The target, a DUF7661 domain-containing protein from Oxalobacteraceae, poses a problem of mixed chemistry. At this site, aromatic and aliphatic side chains lie among acidic ones on loops, short helices and strands. A binder has to cover the nonpolar surface without leaving carboxylates stripped of water and short of partners.

Target sequence: MPAIKFNVFGRLVQVVHTAEGWRSYYPGADGKRRPASFIIPDFIEEDELVQYLGDLFHESASPGNPEVLRLD

Starting antibody Fv: VH: EVQLQQSGGELAKPGASVKMSCKSSGYDFTEEIIHWAKQAAGAGLEWIGYIILPIDRIAYNAAFKGKATLAADKSSSTAYMAAAALTSEDSAVYYCARSLTSPLDYWGQGTTLTVSS VL: DVLMTQAPLTLPVSLGDQASISCRSSQALRSSNGNTLLEWYLQKPGQSPALLIYKVSRRYSGVPDRFSGSGSGTDFTLKISRVEAEDLGVYYCFQHSWNTATFGGGTKLEIK

In silico complex, binder last:
Amino acid sequence: MPAIKFNVFGRLVQVVHTAEGWRSYYPGADGKRRPASFIIPDFIEEDELVQYLGDLFHESASPGNPEVLRLD
Amino acid sequence: EVQLQQSGGELAKPGASVKMSCKSSGYDFTEEIIHWAKQAAGAGLEWIGYIILPIDRIAYNAAFKGKATLAADKSSSTAYMAAAALTSEDSAVYYCARSLTSPLDYWGQGTTLTVSS
Amino acid sequence: DVLMTQAPLTLPVSLGDQASISCRSSQALRSSNGNTLLEWYLQKPGQSPALLIYKVSRRYSGVPDRFSGSGSGTDFTLKISRVEAEDLGVYYCFQHSWNTATFGGGTKLEIK
């Protein structure tokens, strides 16, 4: 299951599609990813992830990092 | 234990407004999705709308836009549904239910609204 | 908007019969991550609805295995292999997504 990668207002996030729903991770400097604490509801489609992450983390927006970008 | 406790029954006159509540306990309310449904006497369930608490997104069934207003107070773990310009057709039992991932696995006991004719 | 249509409206049975309830959507339900968000609820007389089946075919905790769900696309079915008295009530299918959620009209399971 390949991860879908995002730049969320400057922070890297990986999201994995699983049978139990979405799973979210932060990549670590050591090359290991760590589970993120936020939940993405199952009804969010892959093409809605950018908007959902944008809504979830909107307070992290800055002039240098104004948006959520899908990287892959 | 997860619980959704709804406010008590309401009796209202035509043209009035009502606000009913749904208090969540036993889980982190701020991670929940709260749905509302209407069931008139002898009728089926109608979906009113939801609020996605993590992102404060509200969506409505088109039939309830302008009739129902959803809100939440995260500090008290309480969701609200208000209805305005009441008529006898608004008489029903109103349910709240929560979804954390997919299913509506916990439901409130219902609030009965009676609008006098 | 997605319309959900159930059949039959009323299903009279004898105890021990197999029962089958149909739910049809006005458009194909999307498969989110391989999971179609289609559920079945039972509302027993005087009670709030209770979850039976989610993601088309998965039984919720504590639901007897005589309940099974199936289907895809626009056509979904709930089956009860041997009806018991505690199964009586109204069955609703339900779909939900980012922008929409819809209950079916309900099927009342009752004793002949």

Numbering runs sequentially along each chain, and binder residues are marked VH or VL. All structures and outcomes here come from computation, not from an assay. Each variant is made from, and compared with, the best design so far, called the working design.

## Variant 1: CDR-H1 and CDR-H2

What happens with VH I33P/I55T?

Result: Predicted binding is greatly reduced, and the starting design stays. VH I33 originally packs against target P41 and F43, and VH I55 against target Y52, D55 and L56. The variant has no reliable pose, so its contacts are unknown. Proline may distort the backbone, and threonine offers less nonpolar surface, but the two effects cannot be separated.

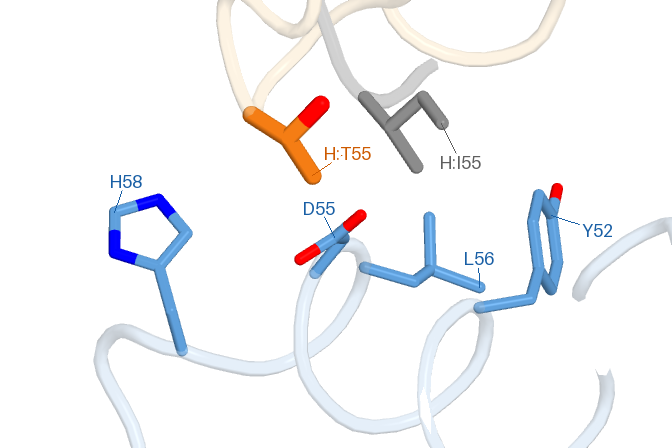
VH I55T beside target Y52, D55 and L56, with the old side chain gray, the new one orange and target residues blue. Only one of the repeated predictions is pictured each time, with dashes for its possible hydrogen bonds; the text follows the consensus of the predictions, so the two can differ.

## Variant 2: Aromatics at the rim

How does VH E31W with VL S97Y fare?

Result: The pair is predicted to be harmful and is dropped. Beforehand, VH E31 only grazes target I39, and VL S97 only grazes target F43. The variant cannot be placed with confidence. Large rings may not fit here, despite the hydrophobic neighbors.

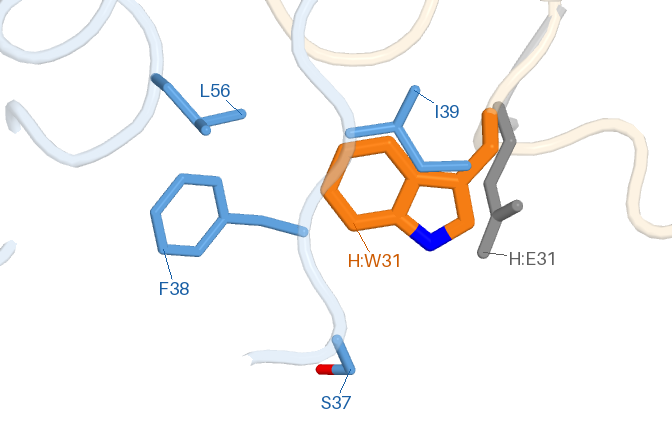
VH E31W with target S37, F38, I39 and L56.

## Variant 3: Like for like

What do VH R57K/L100I and VL W98Y do together?

Result: Predicted binding is essentially unchanged, and none is kept. VH 57 has no steady contact either way, and VH 100 stays against target I39. VL W98 covers target F43, I44, E48, Q51 and Y52, whereas the smaller tyrosine retains only F43 and E48. VL S32 loses its hydrogen bond to the target D42 backbone, but VH T101 and S102 gain bonds to D42, and VL R58 pairs with target E20. The gains may offset the losses.

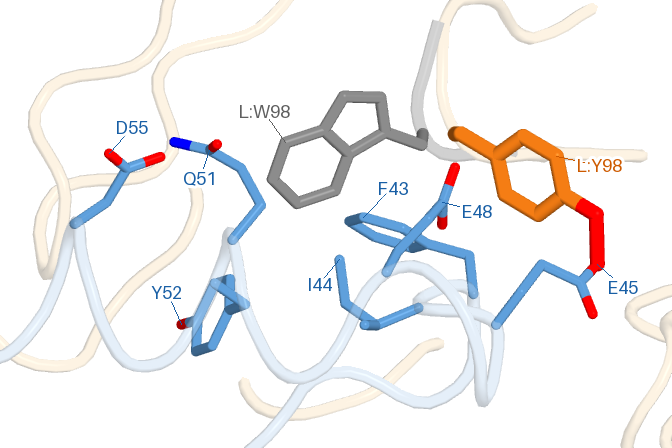
VL W98Y with target F43, I44, E48, Q51 and Y52.

## Variant 4: Neighbors in CDR-H2

Does VH P54E/I55L help or hurt?

Result: It is expected to hurt and is set aside. VH P54 lightly touches target Y52 and L56, next to the helical patch covered by VH I55. No dependable pose emerges. Glutamate removes proline's rigidity and could bring negative charge near target D55, while leucine branches differently from isoleucine. Either might disturb the fit.

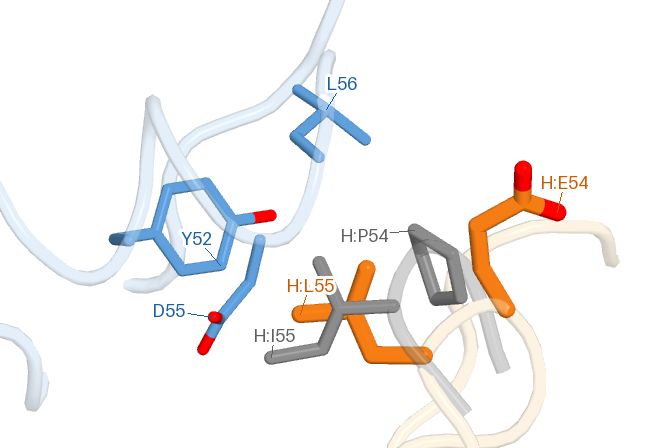
VH P54E/I55L with target Y52, D55 and L56.

## Variant 5: CDR-L1 and CDR-L2

What follows from VL G34I/R58D?

Result: Predicted affinity is much lower, so the working design stands. VL G34 has no steady target contact, VL R58 merely brushes target A19, and the variant's pose is uncertain. The contacts explain little. Glycine may permit a turn that isoleucine resists, or aspartate may be repelled by target E20.

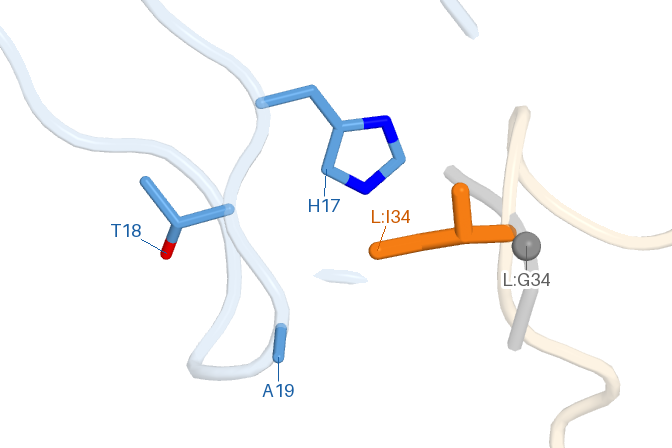
VL G34I with target H17, T18 and A19.

## Variant 6: CDR-L1 and CDR-L3

How does VL N33T/W98R compare?

Result: It outperforms the starting design in silico and becomes the working design. VL T33 still packs against target H17 and W22 but lacks the asparagine's hydrogen bond to H17, which now bonds to VL N35. VL R98 gives up tryptophan's broad coverage to lie along target E45 and E48 and form a salt bridge with D47, a plausible match for this acidic stretch. VL S32 shifts its hydrogen bonding from the target D42 backbone to E45, and VL R58 pairs with target E20. Neither mutation can be credited alone.

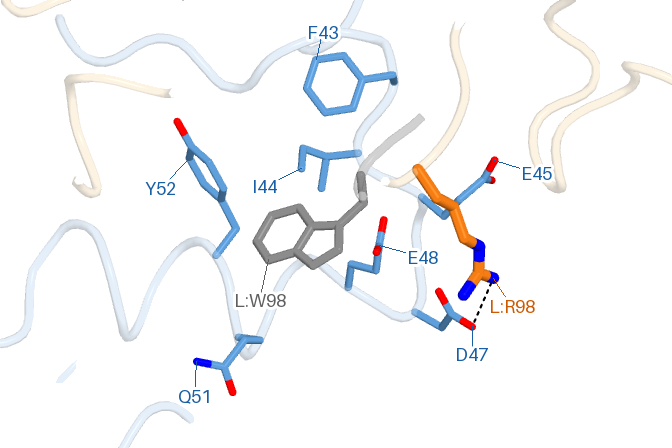
VL W98R with target F43, E45, D47 and E48.

## Variant 7: Facing the target helix

What is the effect of VH I55T/R57H?

Result: The variant underperforms badly in silico and is discarded. In the working design, VH I55 covers target Y52, D55 and L56, while VH R57 forms a salt bridge with D55. The variant has no trustworthy pose. A smaller, more polar threonine and a shorter, mostly neutral histidine could weaken both the packing and the charge pairing.

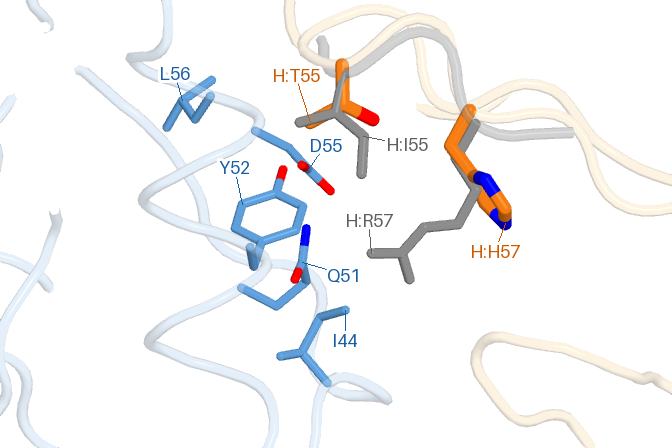
VH I55T/R57H with target Y52, D55 and L56.

## Variant 8: A leucine in each chain

What comes of VH I52L with VL S31L?

Result: Predicted binding is improved, and both mutations are carried forward. VH 52 moves from target F43 to P41. At VL 31, a serine that scarcely reaches target E45 gives way to a leucine packed against F43 and E45. VH L100 gains contact with target P41 as VH I33 loses it, and the VH R57 bridge to target D55 disappears. Better shared coverage of the target's hydrophobic loop may outweigh those losses.

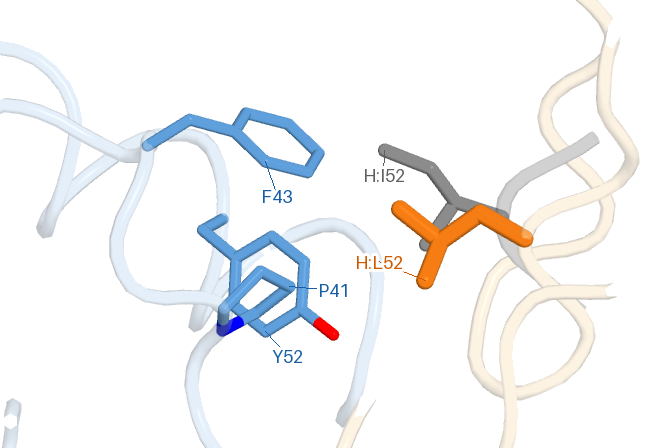
VH I52L with target P41, F43 and Y52.

## Variant 9: Aliphatic contacts

How does VH I55L with VL L37T perform?

Result: The pair is predicted to be very harmful and is not kept. VH I55 sits on target Y52, D55 and L56, and VL L37 on target D42 and F43. No convincing pose remains. Threonine may be too short and polar to replace VL L37, and leucine may fit the helix less well. Every variant altering VH I55 underperforms in silico, although each also carries another mutation.

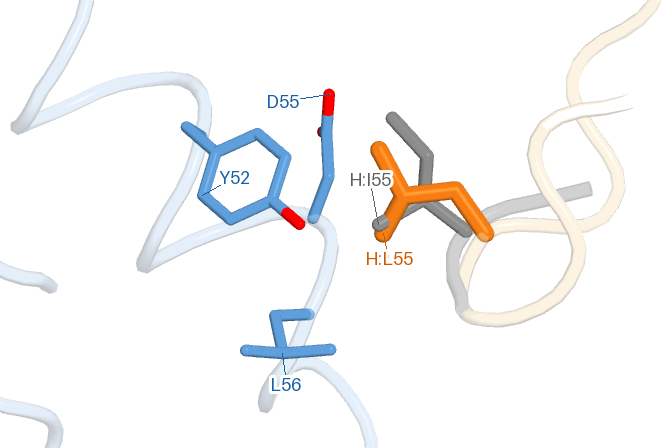
VH I55L with target Y52, D55 and L56.

## Variant 10: Both CDR3 loops

What changes with VH S99M and VL H96V?

Result: Predicted affinity is higher, making this the working design. VH S99 has no steady contact and VL H96 only skims target F43, but both replacements pack against that ring. Nonpolar walls around a phenylalanine are a likely benefit. VH T101 also forms a backbone-to-backbone hydrogen bond with target D42, and VH S102 bonds to the same residue. Packing on target P41 passes from VH L52 and L100 back to VH I33.

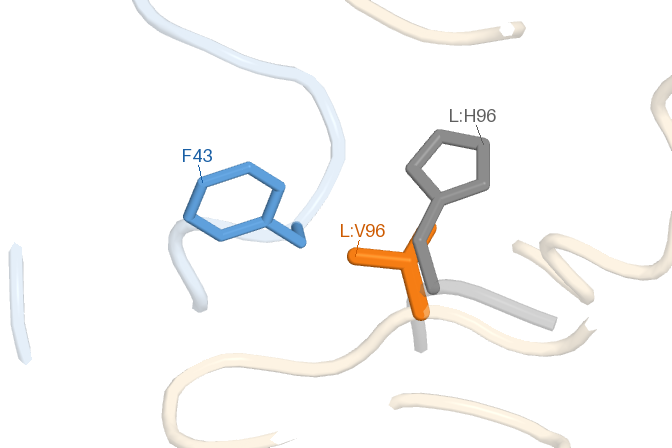
VL H96V with target F43.

## Variant 11: Across both chains

Does VH Y27L with VL L37I/R58Q help or hurt?

Result: The combination is expected to hurt and is dropped. VH 27 loses a faint contact with target I39. VL I37 keeps target D42 but loses the F43 contact that leucine makes. VL Q58 retains neither arginine's salt bridge to target E20 nor its hydrogen bond to the A19 backbone. The lost ring packing and charge pairing are both plausible causes.

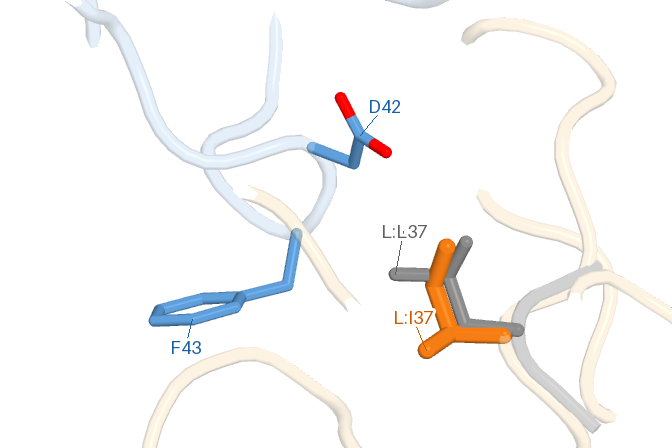
VL L37I with target D42 and F43.

## Variant 12: Light contacts

What does VH L100V with VL S97N do?

Result: The pair is predicted to be harmless, with no clear gain, so the working design stays. VH V100 packs against target I39, which the leucine by now hardly reaches. VL 97 remains at the fringe of target F43. The added packing appears to matter little.

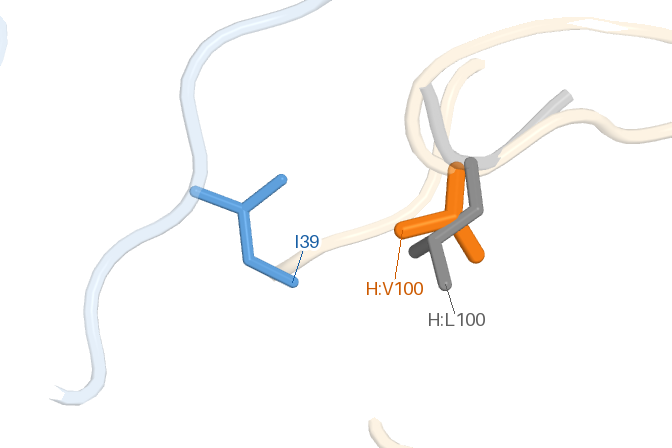
VH L100V with target I39.

## Variant 13: Shape and charge

How does VH L100F with VL L31I/S97D fare?

Result: Predicted binding is reduced, and none is adopted. VH F100 packs against target I39, and VL D97 still only grazes target F43. VL I31, however, loses leucine's packing on target F43 and E45. Nearby, VL S32 trades its bonds to target E45 for one to the D42 backbone, and VL N35 releases target H17. New contacts, VL R30 with target E45 and VH L52 with target P41, apparently do not compensate. Isoleucine's branching near the backbone may unsettle CDR-L1, though the other mutations could contribute.

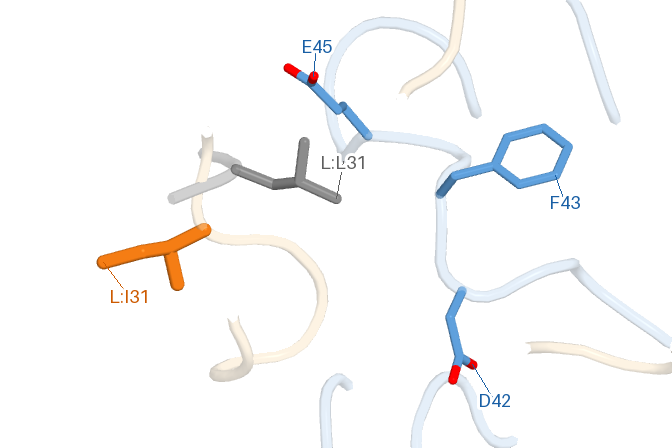
VL L31I with target D42, F43 and E45.

## Variant 14: Charge or ring

What happens with VH L100V and VL R98W?

Result: Predicted affinity is about the same, and the working design is retained. VH V100 again packs against target I39. VL W98 replaces arginine's salt bridges to target E45, D47 and E48 with packing on F43, I44 and E48. The position seems to accept either chemistry, which cautions against crediting arginine alone for the gain in variant 6.

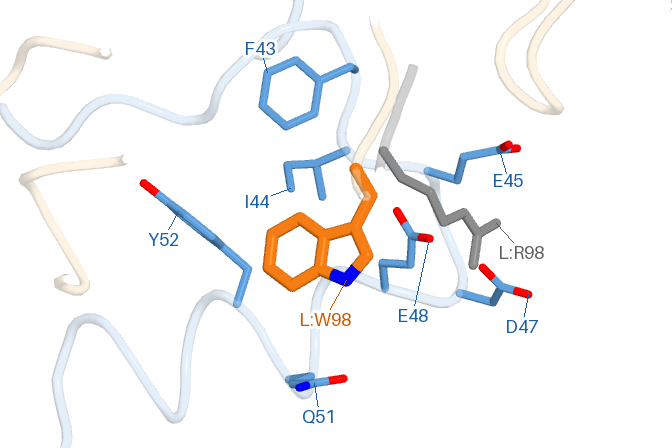
VL R98W with target F43, I44, E45, D47 and E48.

## Variant 15: Neighbors in CDR-H3

What is the effect of VH L100V/T101S?

Result: The pair is predicted to be neutral and is not carried forward. VH V100 meets target I39. VH S101 packs against target P41 and, like threonine, bonds to the D42 backbone, while VH S102 loses its hydrogen bond and packing with D42. The exchange appears roughly even.

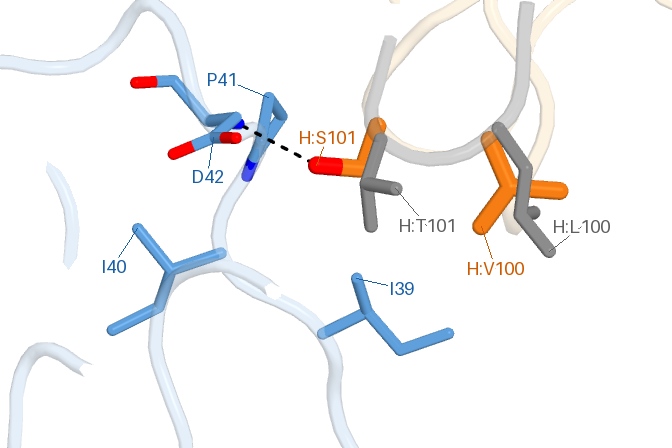
VH L100V/T101S with target I39, P41 and D42.

## Variant 16: Along CDR-H2

How does VH L52Y/R57N compare?

Result: It underperforms by a wide margin in silico and is discarded. VH Y52 turns leucine's slight contacts with target P41 and Y52 into packing, and hydrogen bonds to target Y52. VH N57 loses arginine's marginal reach to target I44 and E48. VL R98 shifts toward target F43 and I44, losing its D47 bridge and E48 packing, while VH E31 gains target I39. These contacts do not readily explain so large a drop; crowding or the loss of positive charge may contribute.

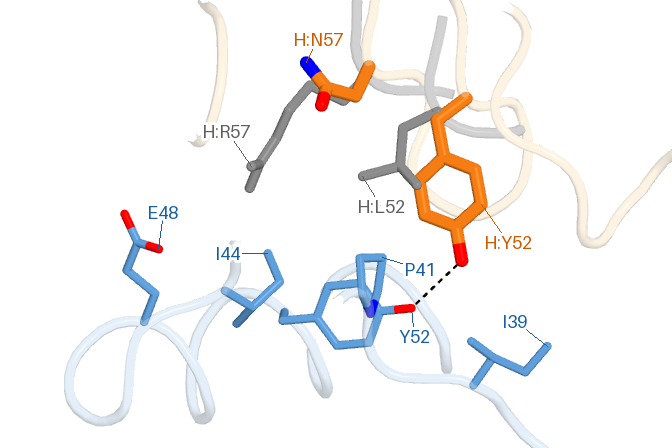
VH L52Y/R57N with target P41, I44, E48 and Y52.

## Variant 17: CDR-H3, CDR-L1 and CDR-L3

What follows from VH L100V with VL N35D/S97N?

Result: The combination is predicted to be helpful, and all three mutations are kept. VH V100 packs against target I39, VL N97 stays marginal to target F43, and VH L52 regains target P41. VL D35 preserves asparagine's hydrogen bond to target H17. Variant 12 differs only in lacking VL N35D, so that mutation makes the difference in this background. A carboxylate may be a better partner for histidine, enough to offset the like charge of nearby target D42.

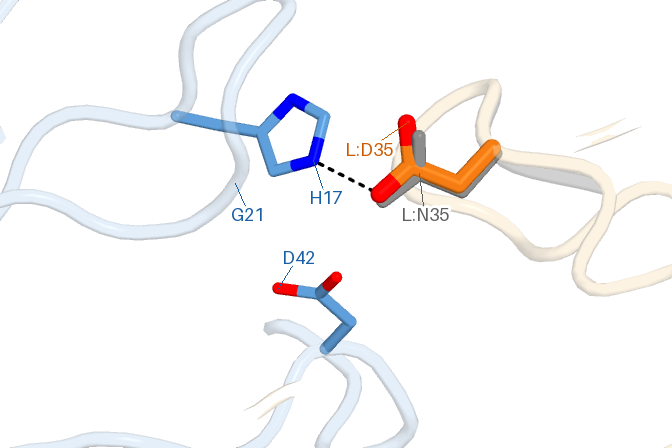
VL N35D with target H17, G21 and D42.

## The resulting design

Variant 17 is the best overall, with a confidently modelled interface and predicted binding far better than at the start. It carries VH I52L/S99M/L100V and VL S31L/N33T/N35D/H96V/S97N/W98R.

Final sequence: VH: EVQLQQSGGELAKPGASVKMSCKSSGYDFTEEIIHWAKQAAGAGLEWIGYILLPIDRIAYNAAFKGKATLAADKSSSTAYMAAAALTSEDSAVYYCARMVTSPLDYWGQGTTLTVSS VL: DVLMTQAPLTLPVSLGDQASISCRSSQALRLSTGDTLLEWYLQKPGQSPALLIYKVSRRYSGVPDRFSGSGSGTDFTLKISRVEAEDLGVYYCFQVNRNTATFGGGTKLEIK

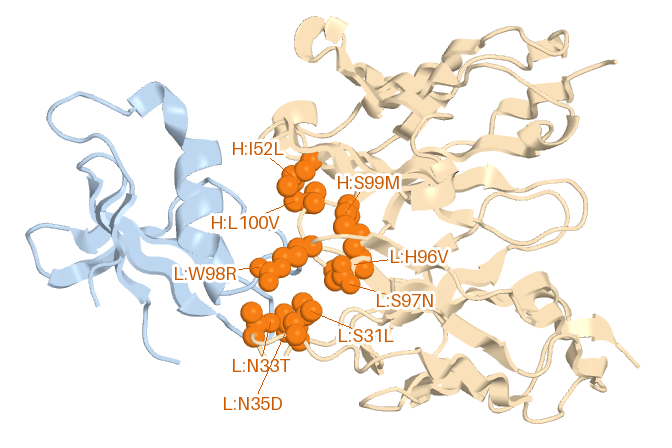
The final complex, with the target pale blue, the binder pale orange and side chains that differ from the start as orange spheres.

## What this target wants

The predictions favor a nonpolar enclosure for target P41 and F43, built from VH I33, Y50 and L52 and VL L31, L37 and V96. VH M99 arrives with a predicted gain but shows no steady contact in the final model. Isoleucine at VH 55 is the favored cover for target Y52, D55 and L56.

Around this core, the models favor matched polar partners. Target D42 takes a salt bridge from VL K55 and hydrogen bonds from VH T101 and S102. Target E45 bonds to VL S32, and target H17 to VL D35 and the VL T33 backbone. Arginines at VL 58, VH 57 and VL 98 meet target E20, D47 and E48, although tryptophan serves about as well at VL 98. VH 100 accepts leucine, isoleucine or valine beside target I39.

The predictions argue against replacing VH I55, swapping VL L31 or L37 for beta-branched residues, removing the charge at VL 58, or placing large rings at VH 31, VH 52 or VL 97. Each warning rests on combined mutations, so it marks a risk without establishing an individual cause.